Student: The target is dephospho-CoA kinase from the Terrabacteria group, possibly just one domain of it: MIIGICGKSGSGKTTLANEIIKLTENKAIHLDIDKVGHRSLLLPNVKEKLVNSFGNSILKKDMVDRKKLGKIVFNSKEAMNKLTDITWKYMQIEIDNFLNINKDKIIIIDWLLLPNSKYFDMCDVKILLDIPYEIRKKRAMKRDNITEEAFDLREQASINFDVDAFDYVIKTNNEETVKRLVKLL

The starting binder is a nanobody, numbered sequentially rather than by an antibody scheme: QVQLVESGGGLVQAGGSLRLSCAASGRTSSIILMGWFRQAPGKEREFVAAIYRSSGSTYYADSVKGRFTISRDNAKNTVYLQMNSLKPEDTAVYYCAAGKEYGGSLSSPEKYDYWGQGTQVTVSS

Predicted starting complex, target first:
């Protein structure tokens, strides 16, 4: 069983994933696609290609700094496309392997861009966290210790969601709403 | 496996409008992306617009932004290209394309797995 969780930054995708894991008594396993992306940045070939495309300014202590890279790619669709062209094949290998190894478990795919991928139609259950901007901004700024400007750059790099493509749309992410959702799963 | 059929091409005067349609048939469940390319005589095939099927996210070449609109009807497996304020330089064969892979750069023809036969658009001055 594959559960897809979508939502903009600060919507609580990871929190929902952790609650599902708890309520299924650890029969569910979380695949956070942003972390897959972060791990791809550690690959020497990826680092080399990123430096060739964006310069040494993205490095801190000879490693790709996600904040420095983010400032570039969230300001430009072309830059974000270039990042994706460099990283996606490595990410896809990790994702496909994870899905194969864990095919007998409940897999939670947690990703903003899930609807743009082949993995969206693989989800047996599709969940959208459609949380208001002001709530998401407050949560993300506190959690990640970022400015409003940095959050708005993430917001500009986001996609719009077709709510009709989802099985469940959550507008109020509280404990009771999440418990009701998990009982329906 | 997947067949793409374009329609709606024709002759139109500069400043006019035209709407292209592309219907997908066959094993369409693997398609995540649909788009339009065009090729003028003696030129390379160039990207026009693309749309992700599930999200509805759209992408445009700079030369057509503000004049062209891509949309889709998932129930009919069809994409549309509304072309407004047409110019003679828009004259080309317009090809529908469909892709199975998520990709960053949608302007590359190699990102697309299926192609239509093309429909002629001619914009007279």
């Amino acid at each position: 069983m594959i559960i897809g969780i979508c939502g903009k930054s600060g919507s609580g995708k990871t929190t929902l994933a952790n609650e599902i894991i708890k309520l299924t008594e650890n029969k569910a396993i979380h695949l956070d696609i942003d972390k897959v992306g972060h791990r791809s940045l550690l690959l020497p070939n990826v680092k080399e290609k990123l430096v060739n495309s964006f310069g040494n300014s993205i490095l801190k202590k000879d490693m790709v700094d996600r904040k420095k890279l983010g400032k570039i790619v969230f300001n430009s669709k072309e830059a974000m496309n270039k990042l994706t062209d460099i990283t996606w094949k490595y990410m896809q290998i990790e994702i496909d392997n994870f899905l194969n190894i864990n095919k007998d478990k409940i897999i939670i795919i947690d990703w903003l861009l899930l609807p743009n991928s082949k993995y969206f139609d693989m989800c047996d259950v599709k969940i959208l966290l459609d949380i208001p901007y002001e709530i998401r901004k407050k949560r993300a700024m506190k959690r990640d210790n970022i400015t409003e400007e940095a959050f708005d750059l993430r917001e500009q790099a986001s996609i719009n969601f077709d709510v009709d493509a989802f099985d469940y749309v959550i507008k109020t992410n509280n404990e009771e709403t999440v418990k009701r959702l998990v009982k329906l799963l | 496996q997947v067949q793409l059929v374009e329609s709606g091409g024709g002759l139109v005067q500069a400043g006019g409008s035209l709407r292209l349609s592309c219907a997908a048939s066959g094993r369409t469940s693997s398609i995540i992306l649909m788009g339009w390319f065009r090729q003028a005589p003696g030129k390379e095939r160039e990207f026009v617009a693309a749309i992700y099927r599930s999200s509805g996210s759209t992408y445009y070449a700079d030369s057509v932004k503000g004049r062209f609109t891509i949309s889709r009807d998932n129930a009919k497996n069809t994409v549309y290209l509304q072309m407004n304020s047409l110019k003679p330089e828009d004259t080309a064969v317009y090809y529908c394309a469909a892709g199975k892979e998520y990709g960053g750069s949608l302007s590359s023809p190699e990102k697309y797995d299926y192609w239509g036969q093309g429909t002629q658009v001619t914009v007279s001055s």

Where do they meet?

Tutor: On a patch of target helices and loops. From the binder's CDR1, I32 rests on the target's S117. In CDR2, Y52 and S55 meet the target's N116, S54 lies against P115 and F120, and R53 pairs with D121. Framework R72 pairs with the target's D162, while CDR3 reaches N81, T84, D85 and W88. All structures and effects on binding here are a prediction model's presumably reasonable guesses, not measurements.

Student: What does Y102→E do in the binder's CDR3?

Tutor: Predicted affinity falls sharply. The tyrosine packs against the target's T84, W88, W111, N116 and S117, and makes a backbone hydrogen bond to W88. The mutant has no reliable placement, plausibly because a charged glutamate is a poor substitute for a ring among tryptophans. The starting design remains the parent sequence.

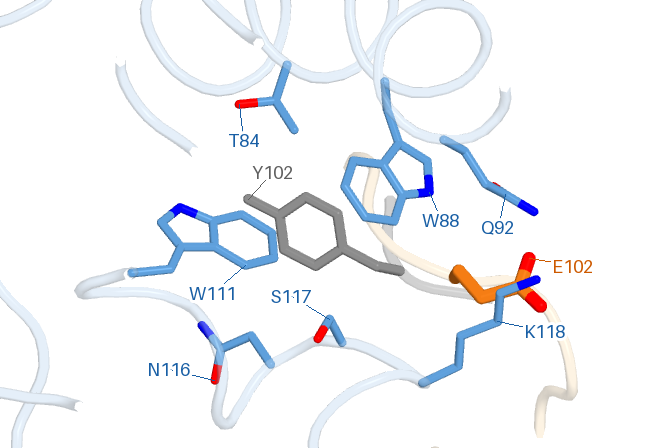
Y102→E near the target's T84, W88, W111 and N116, with the old side chain gray, the new one orange and target residues blue. Throughout, dashed lines are the polar contacts of just the one model drawn; the text follows the consensus of the predictions, so the two can differ.

Student: And S57→L, in CDR2?

Tutor: That mutant ranks far worse. The serine only grazes the target's N116, I159 and N160, and with leucine the binding mode becomes uncertain. A lightly contacting position may still lack room for a larger, hydrophobic group.

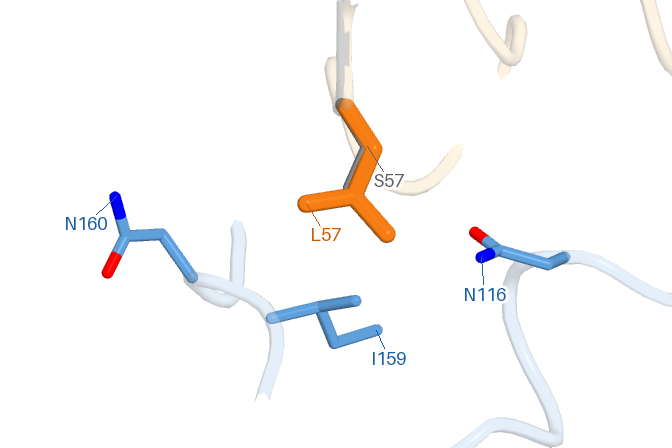
S57→L, overlaid on the parent's pose, beside the target's N116, I159 and N160.

Student: What about Y52→R together with S54→Y?

Tutor: The predicted effect is strongly negative. In the parent sequence, Y52 leans on the target's N116, and S54 on P115 and F120. Added charge at one position or bulk at the other could disturb CDR2, but the mutant's contacts are unresolved and the two mutations can't be judged separately.

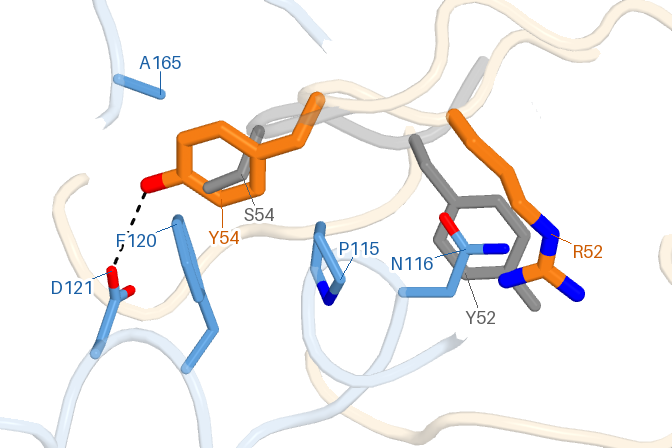
S54→Y and Y52→R with the target's P115, N116, F120 and D121.

Student: How does S29→G with K111→G fare?

Tutor: It ranks much worse. The binder's S29, in CDR1, just brushes the target's D121, while its K111, in CDR3, forms a salt bridge with D85. Glycine cannot supply that charge, and it makes loops more flexible. Either consequence might explain why no convincing complex emerges.

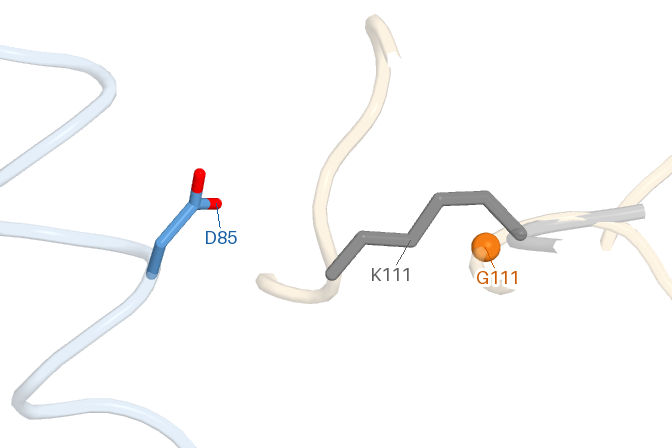
K111→G opposite the target's D85.

Student: Suppose we combine R53→N and S105→G.

Tutor: The pair is predicted to diminish binding greatly, leaving the nanobody's position in doubt. Asparagine lacks the charge that R53 offers the target's D121. The binder's S105 bonds to D85 through its backbone, which glycine retains but may hold less steadily. Neither mutation can be singled out.

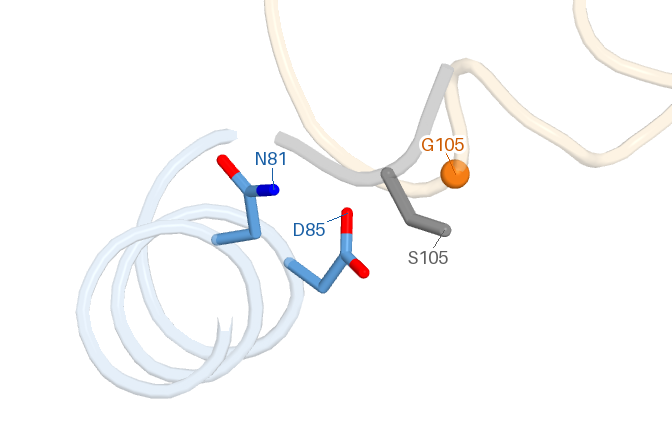
S105→G, superimposed on the parent's pose, near the target's N81 and D85.

Student: And R53→K with S105→P?

Tutor: This mutant ranks worse and has no dependable pose. Lysine keeps a positive charge for the target's D121, though with less reach and fewer hydrogen-bond donors than arginine. Proline has no backbone NH to offer D85, and it constrains the loop. Either or both could be responsible.

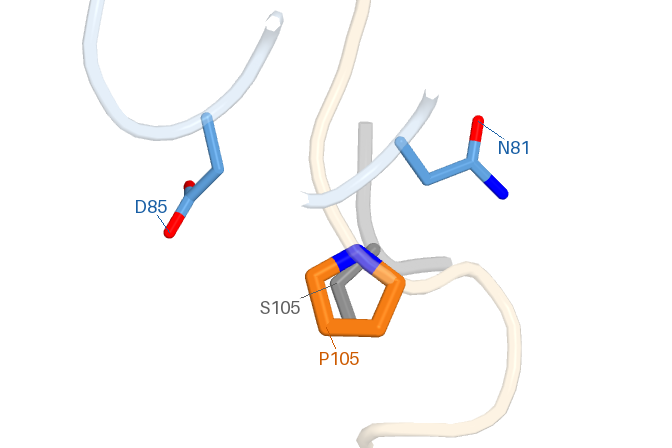
S105→P beside the target's N81 and D85.

Student: What happens with S54→I alone?

Tutor: Predicted affinity falls. The serine's partners, the target's P115 and F120, are hydrophobic, but the acidic D121 is also close. Perhaps a branched side chain with no polar group fits badly at that boundary, although the modelled complex is too uncertain to show it.

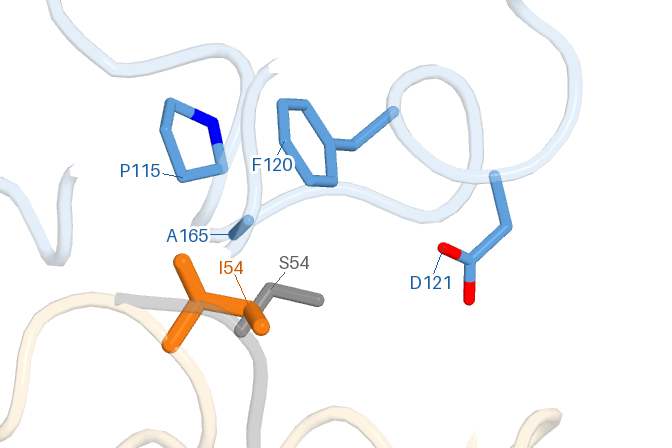
S54→I among the target's P115, F120, D121 and A165.

Student: What does Y52→N give?

Tutor: A large drop in predicted affinity. The ring that rests on the target's N116 is gone, and no trustworthy arrangement takes its place. Asparagine can form hydrogen bonds, but its geometry may not suit this spot in these surroundings.

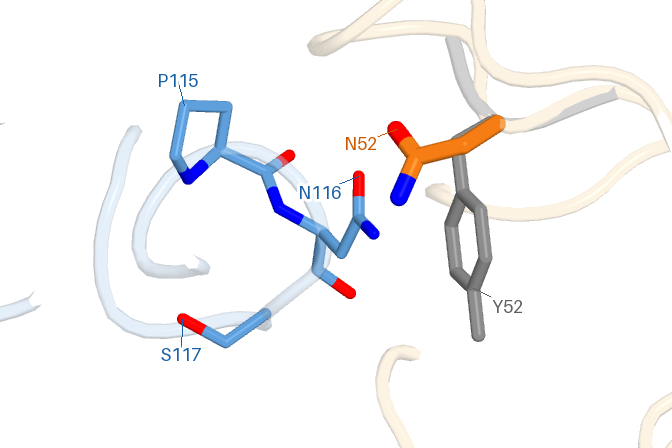
Y52→N, set onto the parent's pose, near the target's P115, N116 and S117.

Student: How about S55→I?

Tutor: It ranks far below the parent sequence. The serine hydrogen-bonds to the target's N116, whereas the isoleucine mutant doesn't dock convincingly. Losing a hydroxyl while gaining bulk is a reasonable explanation.

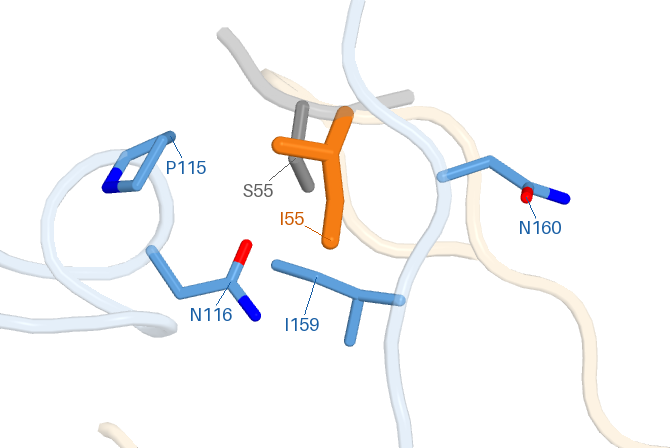
S55→I with the target's P115, N116, I159 and N160.

Student: What comes of Y59→D, also in CDR2?

Tutor: The predicted effect is positive. The tyrosine makes only glancing contact with the target's N116, while the aspartate forms a salt bridge with K77. Trading a marginal contact for a complementary charge probably explains the gain. This mutant becomes the parent sequence.

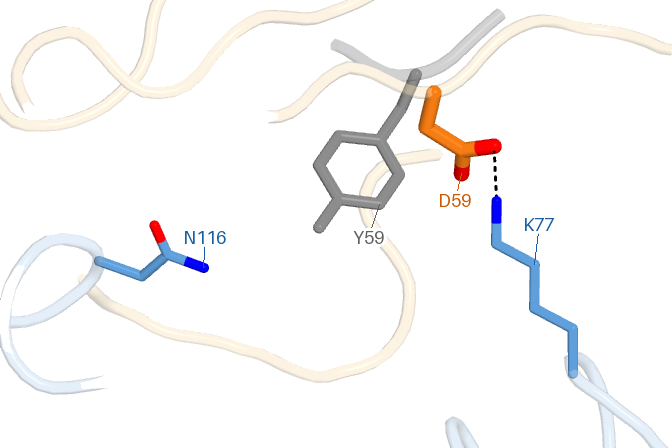
Y59→D with the target's K77 and N116.

Student: On that background, what does S55→Q do?

Tutor: Predicted affinity falls steeply, and the pose is unsettled. Glutamine could in principle replace the serine's hydrogen bond to the target's N116, but it is considerably longer. Polarity alone seems insufficient, so the bonding group may need to sit close to the backbone.

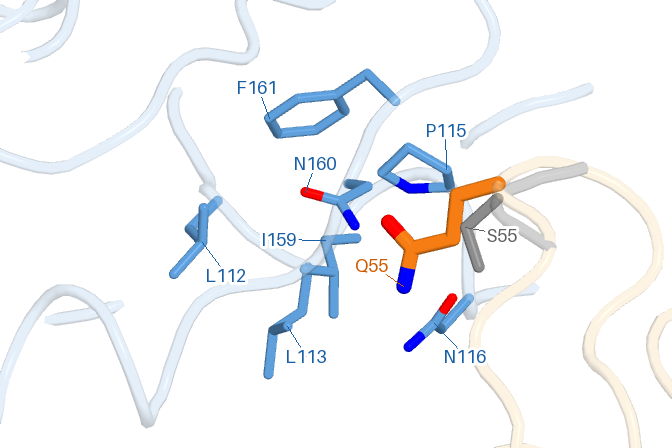
S55→Q, laid over the parent's pose, near the target's P115, N116, I159 and N160.

Student: And G104→E, in CDR3?

Tutor: That is predicted to diminish binding severely. The glycine's backbone hydrogen-bonds to the target's D85. Glutamate would bring bulk and a like charge toward that acid, so crowding or repulsion is plausible, though the mutant offers no firm structure to check.

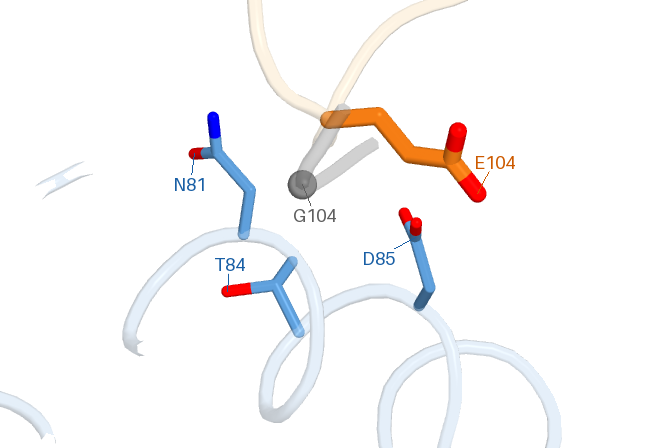
G104→E near the target's N81, T84 and D85.

Student: What about S54→N?

Tutor: It ranks better. Asparagine preserves the serine's packing against the target's P115 and F120 and adds a hydrogen bond to D121. A compact amide seems to serve both the hydrophobic surface and the nearby acid, which isoleucine cannot do. The parent sequence now carries Y59→D and S54→N.

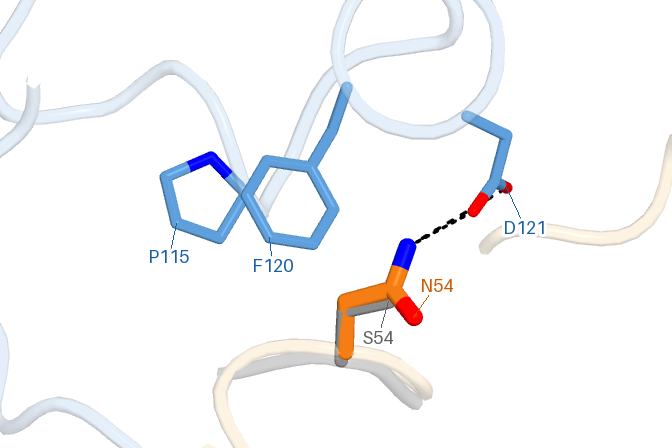
S54→N with the target's P115, F120 and D121.

Student: How does I32→V with D59→P turn out?

Tutor: The predicted effect is heavily negative, with no clear docking arrangement. Valine shortens the side chain resting on the target's S117. Proline removes the charge that pairs with K77 and may distort the binder's backbone. That makes proline a chemical suspect, but this mutant doesn't isolate it.

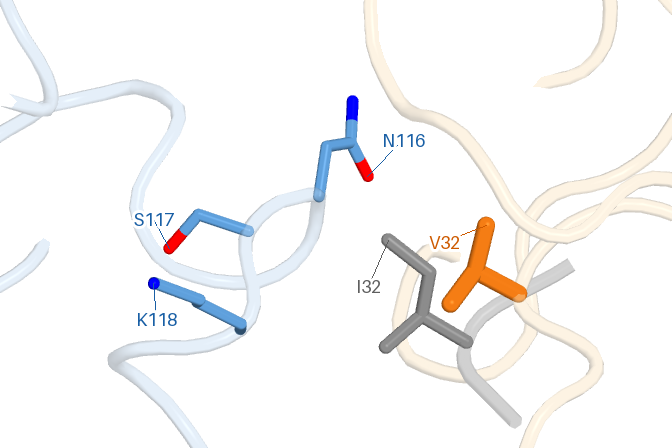
I32→V beside the target's N116, S117 and K118.

Student: And Y52→R paired with S57→I?

Tutor: It ranks far worse. The binder's Y52 packs against the target's N116, and S57 lightly touches N116, I159 and N160. The new contacts can't be read with confidence. The result echoes the earlier mutants with arginine at 52 or leucine at 57, without showing which mutation matters here.

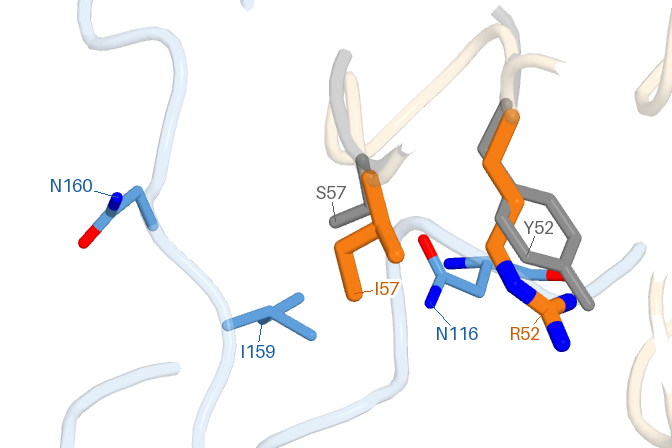
S57→I and Y52→R, overlaid on the parent's pose, near the target's N116, I159 and N160.

Student: What do I32→V and Y52→S do together?

Tutor: Predicted affinity rises. Where isoleucine touches the target's S117, valine packs against N116, and the serine replaces the tyrosine's packing on N116 with a hydrogen bond. Other contacts shift too. The binder's N54 gains a hydrogen bond to the backbone of the target's P115. The binder's Y102 leaves T84, W88 and W111 and makes a backbone-to-backbone bond with N116, while its neighbor E101 settles against W88.

The two smaller side chains may let the loops close differently around the target's N116. Asparagine at 52 ranks poorly with I32 in place, so shrinking that position is not a general recipe, and the credit belongs to the pair. Both mutations enter the parent sequence.

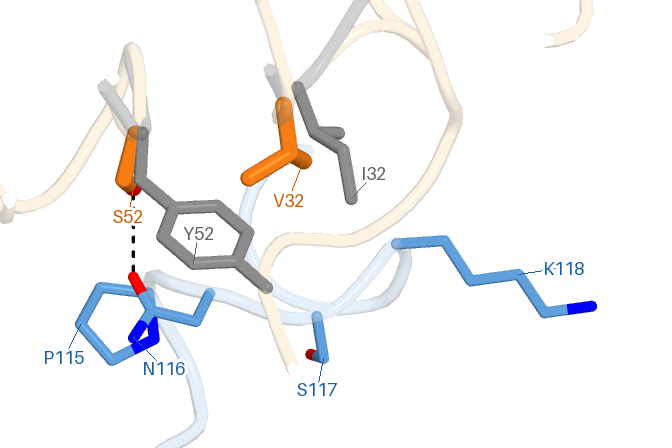
I32→V and Y52→S around the target's P115, N116, S117 and K118.

Student: What is the effect of S55→G?

Tutor: It is predicted to diminish binding substantially, and the complex becomes ill-defined. Glycine adds no bulk, but it lacks the serine's hydroxyl for bonding to the target's N116 and may loosen the loop. Together with the isoleucine and glutamine mutants, this suggests that the position needs both small size and a hydrogen-bonding group.

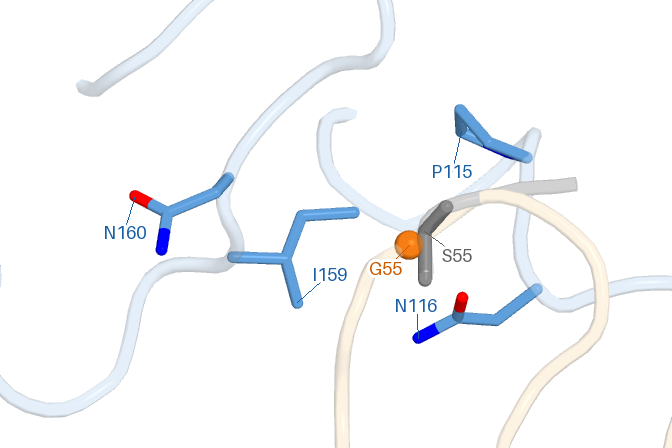
S55→G near the target's P115, N116, I159 and N160.

Student: Which design is best overall?

Tutor: The one carrying I32→V, Y52→S, S54→N and Y59→D. It ranks far better than the starting design, and its interface is predicted with confidence.

Its sequence is: QVQLVESGGGLVQAGGSLRLSCAASGRTSSIVLMGWFRQAPGKEREFVAAISRNSGSTDYADSVKGRFTISRDNAKNTVYLQMNSLKPEDTAVYYCAAGKEYGGSLSSPEKYDYWGQGTQVTVSS

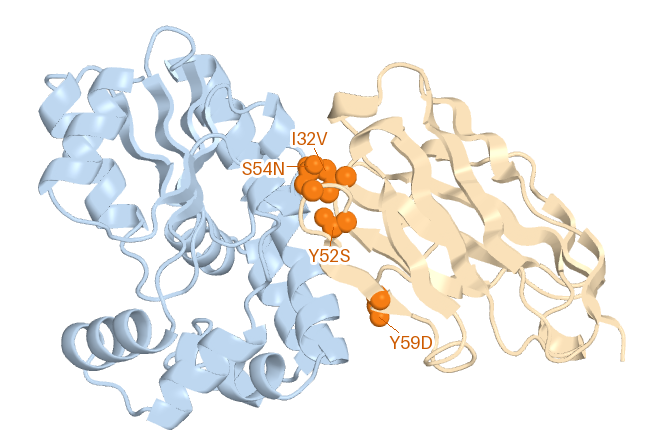
The whole final complex, with the target pale blue, the binder pale orange and side chains that differ from the start as orange spheres.

Student: So what does this target want from a binder?

Tutor: The predictions favor surrounding the target's N116 with close contacts: hydrogen bonds from small serines at binder positions 52 and 55, packing from V32, and both packing and a backbone bond from Y102. The serine at 52 is supported only in combination with V32. At binder position 54, they favor a compact amide that lies against the target's P115 and F120 and bonds to the P115 backbone.

Around that center, the best model matches charges. The binder's R53, R72 and K111 pair with the target's D121, D162 and D85, respectively, and its D59 pairs with K77. The binder's S105 also hydrogen-bonds to D85, and its E101 packs on W88 and bonds to Q92. Of the salt bridges, only the one from D59 is supported by a single mutation.

On the binder, the predictions argue against glutamate at 102 or 104, leucine at 57, isoleucine at 54, asparagine at 52 alongside I32, and isoleucine, glutamine or glycine at 55. Arginine at 52, proline at 59 or 105, and replacing R53 or K111 also look unfavorable, though only as parts of double mutants. Overall, they favor compact polar side chains near the target's N116, with complementary charges farther out.